The starting design is a nanobody modelled against a DUF5678 domain-containing protein from a Thermoplasmata archaeon.

Target: MEDELSLLKKFEEDTSWMAKNYKELQEKYAGKFIAILNKEIVGVNENVEDLIEDLKKKLTDDELSRTIIEYIPPKNLVLIL

Starting nanobody: QVQLVETGGGLVQAGGSLRLSCAASGSISSLSAMGWFRQAPGKEREFVATIWLGGDSTYYADSVKGRFTISRDNGKNMVYLQMHSLKPEDTAIYYCAAGPRSTLIGDGLWAYWGQGTQVTVSS

Here is the predicted structure of the unmutated complex.
């Protein structure tokens, strides 16, 4: 079991990895949800509930707890909050 | 910097309903998701619901699914948690959270938090 500091560090590394690769991610996964863990795509689905339920089948609770789950908008979509 | 302010908490009888609101202000264009967590006395803060702002997809904890609805107003920077069929077990401080990234379990990984609003459900 990893401690909380190690979990946070790995999450921050995955966050940085996602930011660095965002253009490529948008080209491949526009309009979909992706799951990122250990600098890898571990799941893709248009429906976030289906994505998360699939992840629960293959990841431990510790792995899931630090997995980034993110919607990738189409390149030309403007998000107004 | 993003500021989150929760409102709508209060005392309600079991079986009743409440709607919580979360107003976001500041640098809100960077946000990709918002959500609700709750913390009962003596317990760890637990996930309640998330909404992804790019398409309004939602996800709920099993304990509240079918009873709670997370939603938002376009252009009003507001996220809501509509709660129905409330139980004494729902008694907690409810926190709004937001960030550019989300995870369901790692509450310490959300970048911004409100101060919380108390919900008390009496039997």
């Amino acid at each position: 079991m990893e401690d909380e500091l190690s979990l946070l560090k790995k999450f921050e590394e995955d966050t940085s990895w996602m930011a660095k690769n965002y253009k490529e991610l948008q080209e491949k996964y526009a309009g979909k949800f992706i799951a990122i863990l250990n600098k890898e795509i571990v799941g893709v689905n248009e429906n976030v509930e289906d994505l998360i339920e699939d992840l629960k089948k293959k990841l431990t609770d510790d792995e899931l707890s630090r997995t980034i789950i993110e919607y990738i908008p189409p390149k030309n979509l403007v998000l107004i909050l | 910097q993003v500021q989150l302010v929760e409102t709508g908490g209060g005392l309600v009888q079991a079986g009743g309903s409440l709607r919580l609101s979360c107003a976001a202000s500041g640098s809100i264009s960077s946000l990709s998701a918002m959500g609700w967590f709750r913390q009962a006395p003596g317990k760890e803060r637990e996930f309640v619901a998330t909404i992804w702002l790019g398409g309004d997809s939602t996800y709920y904890a099993d304990s509240v699914k079918g009873r709670f609805t997370i939603s938002r107003d376009n252009g009003k920077n507001m996220v809501y948690l509509q709660m129905h069929s409330l139980k004494p077990e729902d008694t907690a401080i409810y926190y709004c959270a937001a960030g550019p990234r989300s995870t369901l379990i790692g509450d310490g990984l959300w970048a911004y938090w409100g101060q919380g609003t108390q919900v008390t459900v009496s039997s």

Numbering is sequential along each chain, without an antibody scheme. The binder's CDR3 pairs backbone to backbone with the target's strand at Ile69 and reaches the helices around Phe11 and Ser65. CDR2 covers target Phe33, Val48 and Ile52. Nothing here has been made or tested, so structures and outcomes alike are computed.

Round 1 changes CDR1 Leu31, which grazes target Leu81, to Gly, and CDR3 Ile105, which rests on target Leu64 and Ser65, to Tyr. Predicted binding deteriorates sharply, and no reliable pose emerges. Glycine may loosen CDR1, or tyrosine may fit poorly.

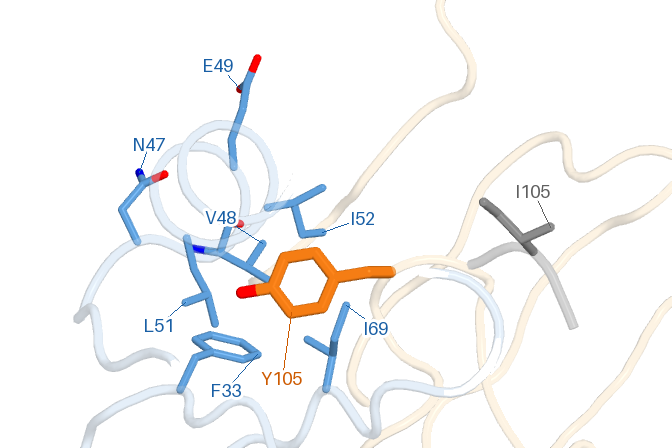
Ile105 to Tyr, overlaid on the earlier pose near target Val48, Ile52 and Ile69, with the old side chain gray, the new one orange and target residues blue. Each close-up shows one of several predicted models, with close polar atoms joined by dashes; only those that persist from model to model count as bonds in the text.

Round 2 tries Ser57 to Lys and Ser102 to Ala. Ser57 touches target Phe33, while Ser102 hydrogen-bonds to target Ile69. The variant is predicted to bind about as tightly as the current lead, which stays. Lys57 also reaches target Tyr71, and Ala102 keeps the backbone pairing, so the serine hydroxyl looks dispensable.

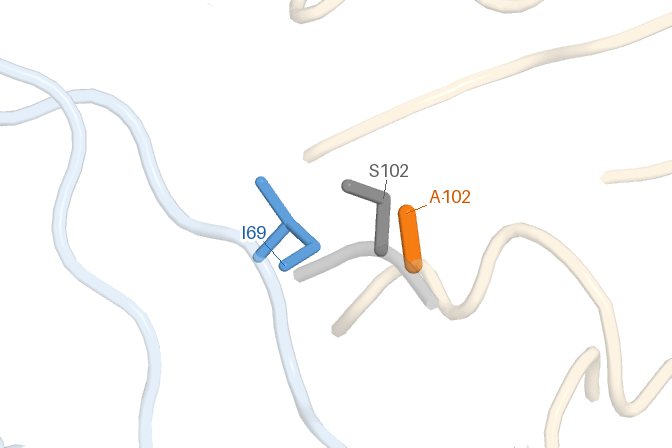
Ser102 to Ala beside target Ile69.

Round 3 revisits those contacts with Ser57 to Thr and Ser102 to Phe. Per the model, recognition is probably badly impaired, with no dependable pose. A ring could crowd the backbone pairing, though threonine's branching may also matter.

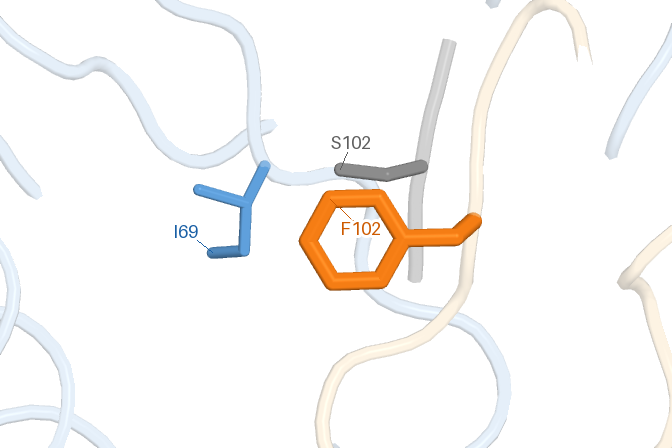
Ser102 to Phe beside target Ile69.

Round 4 makes Tyr59 to Asn and Leu109 to Met. Tyr59 lies on target Glu49 and Ile52 and hydrogen-bonds to Glu53 and Lys56; Leu109 meets target Leu8, Phe11 and Arg66. With these edits, the nanobody is expected to bind far worse. It finds no convincing pose, perhaps because two packing sites change at once.

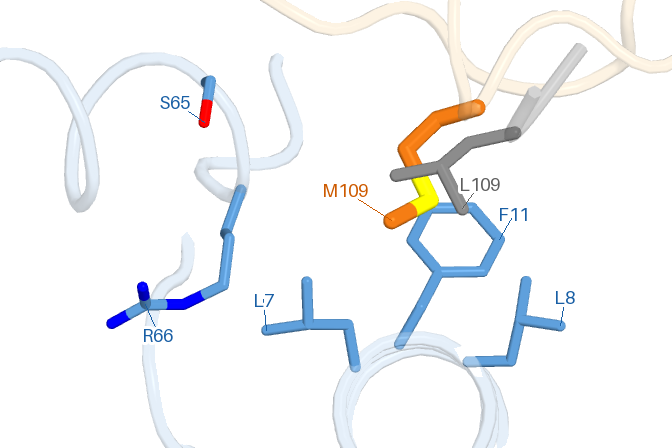
Leu109 to Met near target Leu8, Phe11 and Arg66.

Round 5 pairs Leu53 to Ile, against target Leu81, with Thr103 to Ser, which touches target Phe11 and bonds to the Ser65 backbone. The pair is predicted to be detrimental. Ile53 keeps its contact and Ser103 its hydrogen bond, but Ser103 loses Phe11 and binder Leu109 loses target Leu8. Threonine's methyl may help fill this greasy patch.

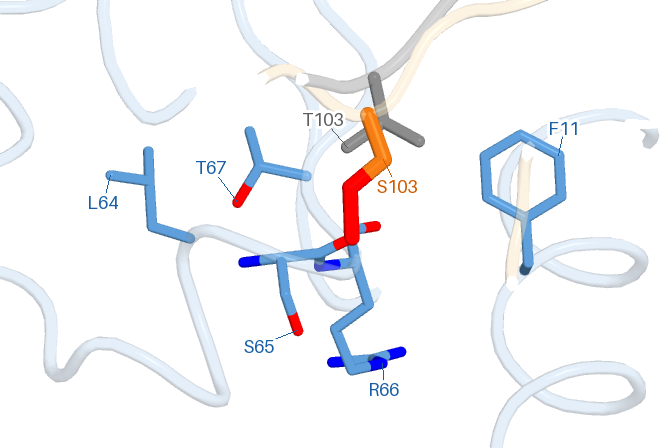
Thr103 to Ser near target Phe11 and Ser65.

Round 6 changes Ile28, which skims target Leu81, to Tyr, and Trp52 to Phe. Trp52 covers target Phe33, Val48 and Ile69 and bonds to the Ile69 backbone. Modelled binding drops steeply, leaving no trustworthy pose. Phenylalanine is smaller and lacks the indole NH, a plausible cause.

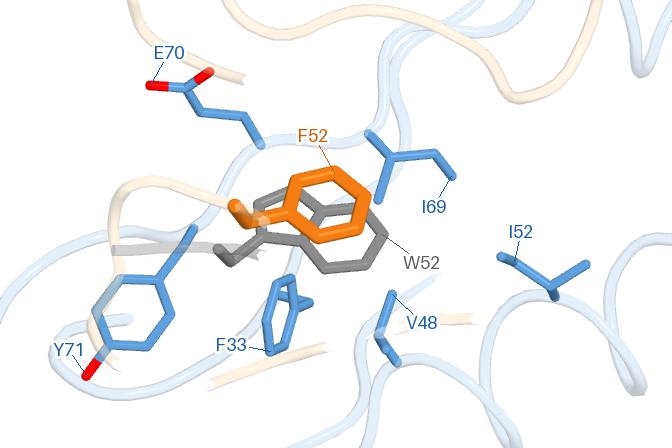
Trp52 to Phe near target Phe33, Val48 and Ile69.

Round 7 evaluates Tyr59 to Glu, on the target's Glu49 helix, and Gly106 to Trp, where the backbone bonds to target Ser65. The result is a much looser predicted binder with no settled pose. Glutamate may be repelled by target Glu49 and Glu53, and tryptophan may lack room.

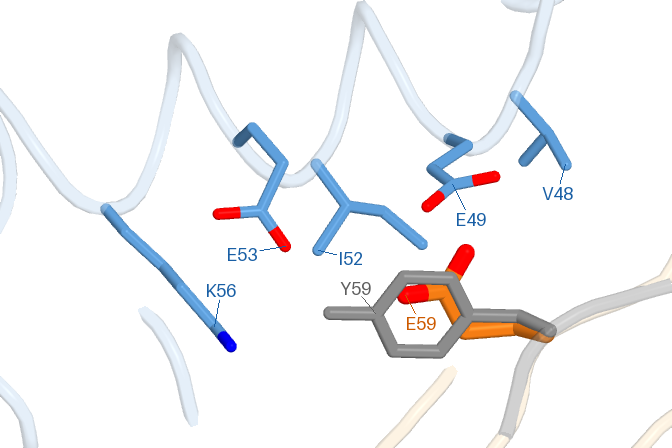
Tyr59 to Glu, overlaid on the earlier pose near target Glu49, Glu53 and Lys56.

Round 8 combines Ser57 to Thr, beside target Phe33, with Ser102 to Leu, at target Ile69. The model suggests severely impaired recognition, again without a reliable pose. Since Thr57 is shared with round 3, bulk at 102 cannot take sole blame.

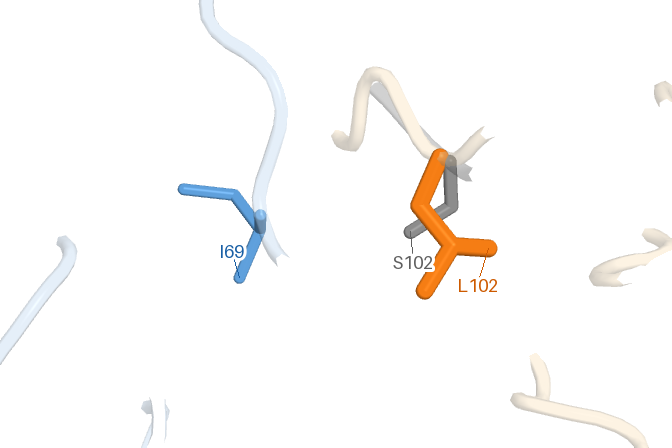
Ser102 to Leu beside target Ile69.

Round 9 tries Tyr59 to Phe, at the hydrogen bonds to target Glu53 and Lys56, and Pro100 to Glu, which brushes target Glu70. This variant is predicted to bind worse. Phe59 keeps its packing but loses both bonds, suggesting the hydroxyl matters. Glu100 makes no lasting contact, and binder Arg101 stops packing against target Glu70.

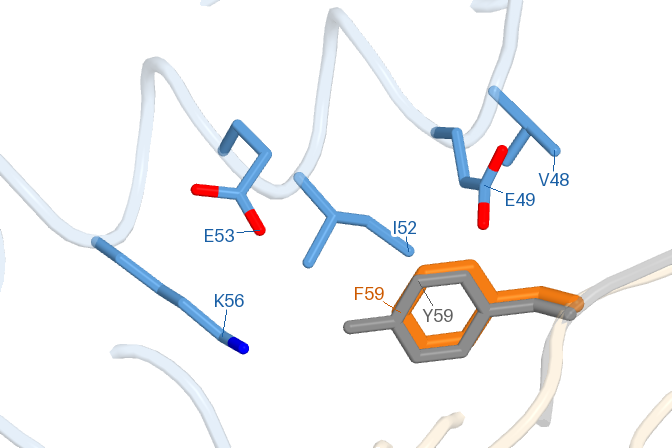
Tyr59 to Phe near target Ile52, Glu53 and Lys56.

Round 10 makes Gly54 to Ser, near target Tyr71, Leu77 and Leu79, and Ile105 to Leu, on target Leu64 and Ser65. The predicted effect is about neutral, so neither is kept. Leu105 preserves the packing, and Ser54 gains target Tyr71 while binder Leu53 loses target Leu81, possibly an even trade.

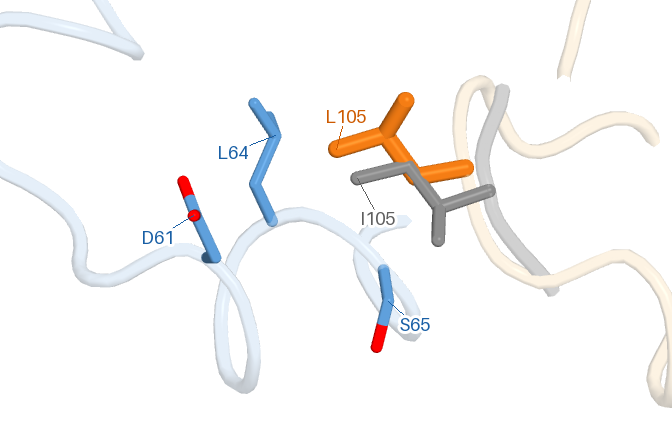
Ile105 to Leu near target Leu64 and Ser65.

Round 11 takes Ile28 to Tyr, near target Leu81, and Ser102 to Tyr, at target Ile69. Predicted binding deteriorates. Tyr28 has no stable contact, and Tyr102 only skims the strand, its hydrogen bonds gone, which fits crowding. A pose survives with Tyr28, pointing toward Phe52 as the larger problem in round 6.

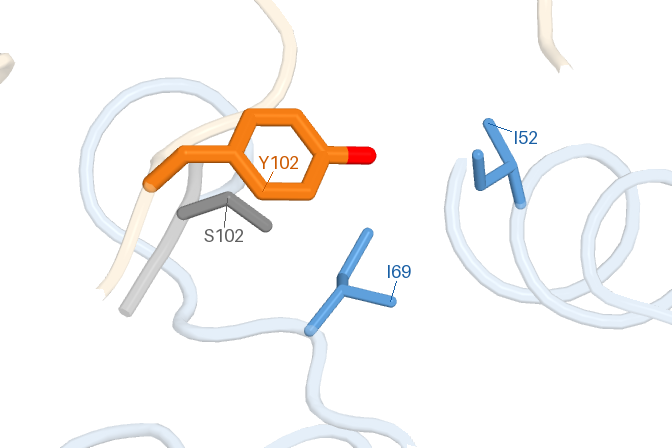
Ser102 to Tyr near target Ile52 and Ile69.

Round 12 evaluates Gly55 to Val, which grazes target Tyr71, and Gly106 to Asn, at the backbone bond to target Ser65. The variant is a tighter predicted binder and becomes the current lead. Val55 packs against Tyr71, and Asn106 rests on Ser65 without the old bond. The added surface may outweigh that loss and binder Leu53's departure from target Leu81.

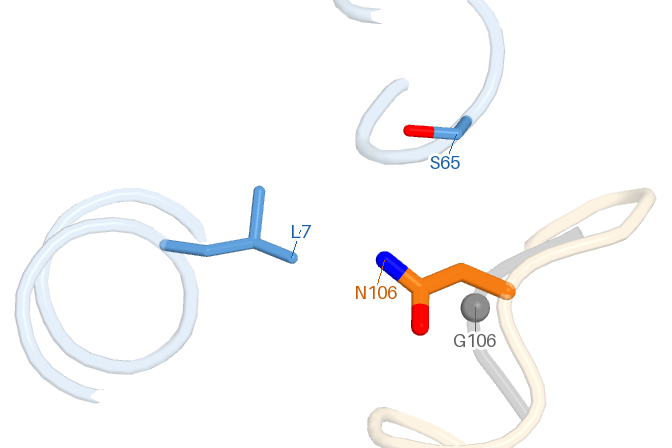
Gly106 to Asn near target Leu7 and Ser65.

Round 13 changes Leu53, now without a stable contact, to Phe, and Leu109, on target Leu8, Phe11 and Arg66, to Ile. Per the model, recognition probably suffers greatly. Phe53 only brushes target Tyr71, Ile109 retains just Phe11, and hydrogen bonds to target Glu70 and Glu53 disappear. Branching nearer the backbone may spoil the fit at 109.

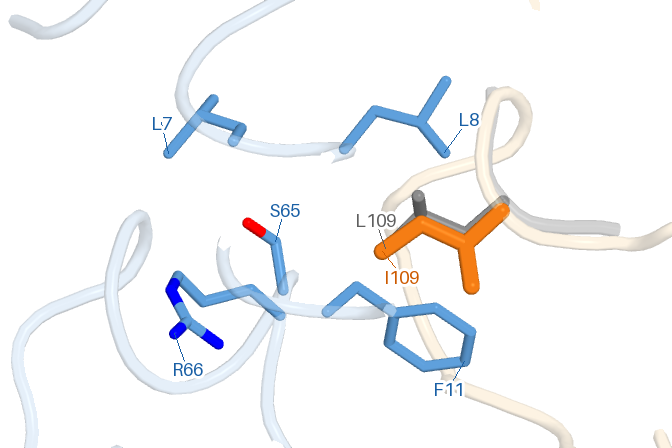
Leu109 to Ile near target Leu8, Phe11 and Arg66.

Round 14 tries Ser102 to Asn, at target Ile69, and Gly108 to Leu, where there is no regular contact. With these edits, the nanobody is predicted to bind better, and both carry forward. Asn102 keeps the backbone pairing, Leu108 reaches target Glu4, and binder Arg101 and Thr103 settle against target Ile68. That packing may offset losses elsewhere, including binder Ser32's bond to target Glu70.

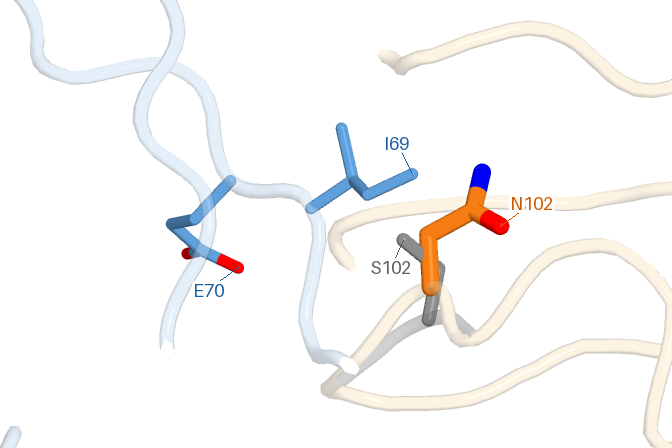
Ser102 to Asn near target Ile69 and Glu70.

Round 15 makes Ile105 to Phe and Asp107 to Pro; neither old residue holds a stable contact in the current lead. The pair is predicted to be beneficial and is kept. Phe105 packs against target Leu64, while Pro107 makes no lasting contact and might stiffen the loop. So an aromatic ring can fit at 105, despite round 1.

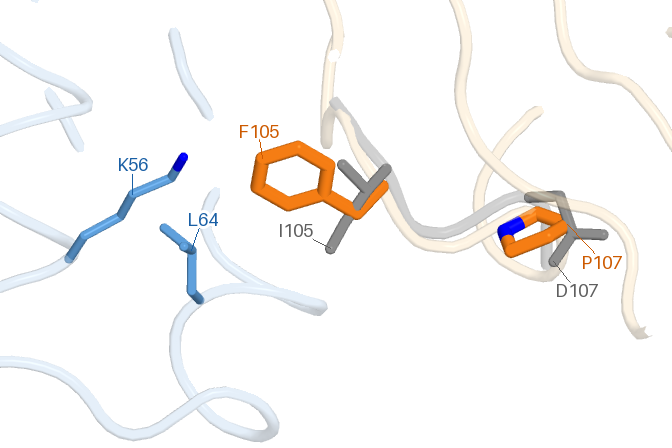
Ile105 to Phe and Asp107 to Pro near target Lys56 and Leu64.

Round 16 changes Arg101 to Ser and Thr103 to Asn. Arg101 lies across target Phe11, Met18 and Ile68 and salt-bridges Glu70; Thr103 touches target Phe11 and Ile68. Modelled binding weakens. Ser101 barely reaches its partners, while Asn103 bonds to the target backbone at Leu64, Ser65 and Thr67. The new hydrogen bonds apparently cannot replace the lost packing and salt bridge.

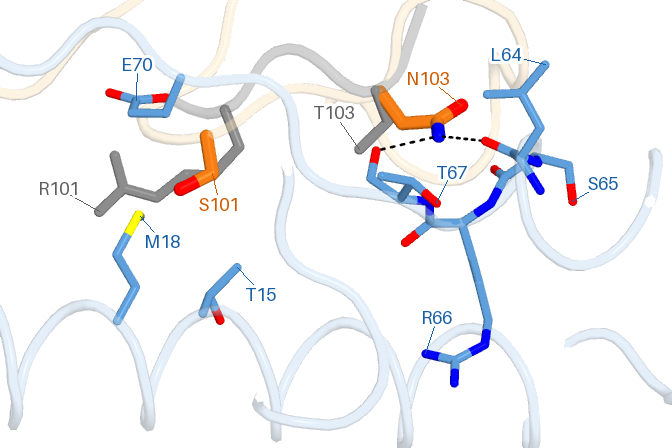
Arg101 to Ser and Thr103 to Asn near target Met18, Ser65 and Glu70.

Round 17 evaluates Pro100 to Glu, lacking a stable contact, and Leu104 to Ile, on target Ile52 and Ile69. The result is a tighter predicted binder, and both edits stay. Ile104 keeps the same partners, and Glu100 grazes target Glu70. That target residue gains hydrogen bonds from binder Ser32 and the Asn102 backbone, while binder Arg101 swaps its salt bridge for packing. The contacts don't clearly explain the gain, and Glu100 also appeared in round 9's variant, where predicted binding fell.

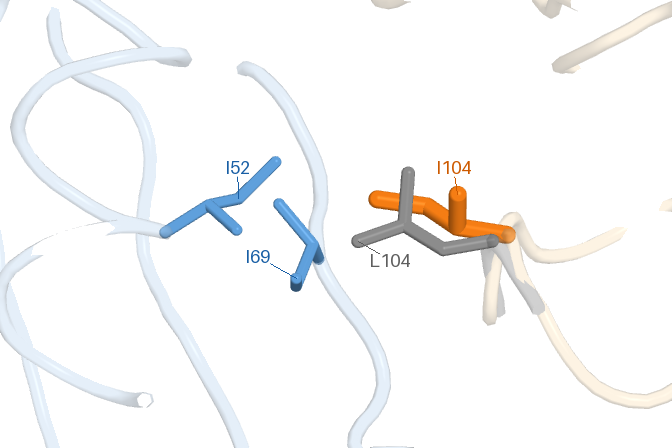
Leu104 to Ile near target Ile52 and Ile69.

The best design keeps the edits from rounds 12, 14, 15 and 17. It is predicted to bind far better than the start, with a confidently modelled interface.

Final nanobody: QVQLVETGGGLVQAGGSLRLSCAASGSISSLSAMGWFRQAPGKEREFVATIWLGVDSTYYADSVKGRFTISRDNGKNMVYLQMHSLKPEDTAIYYCAAGERNTIFNPLLWAYWGQGTQVTVSS

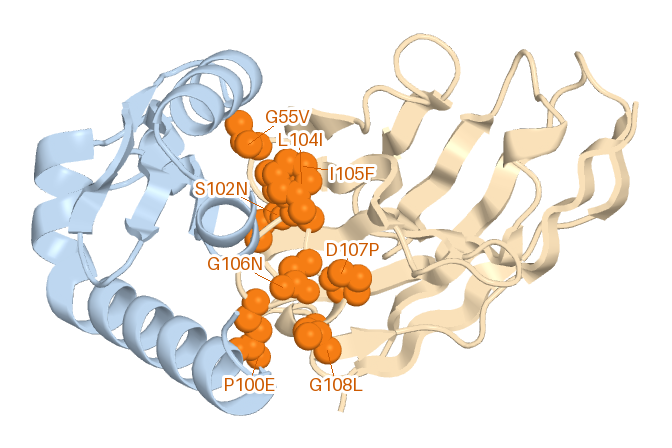
The final complex, with the target pale blue, the binder pale orange and changed side chains as orange spheres.

For this target, the predictions favor backbone pairing with its Ile69, surrounded by close packing. In the binder's CDR2, that means Trp52 with its hydrogen-bond donor, Tyr59 with its hydroxyl, and Val55 against target Phe33 and Tyr71. In CDR3, they favor a compact Ser, Ala or Asn at 102, and long Arg101, methyl-bearing Thr103 and Leu109 around target Phe11. Hydrophobic Ile104, Phe105 and Leu108 extend the packing, with Asn106 against target Ser65.

They disfavor bulky side chains at binder position 102, shortening 52, 59 or 101, and trading the packing around target Phe11 for polar contacts. Thr57, Trp106 and Met or Ile at 109 also appear only in much weaker predicted binders. Because every edit comes paired, each single-residue preference remains an inference.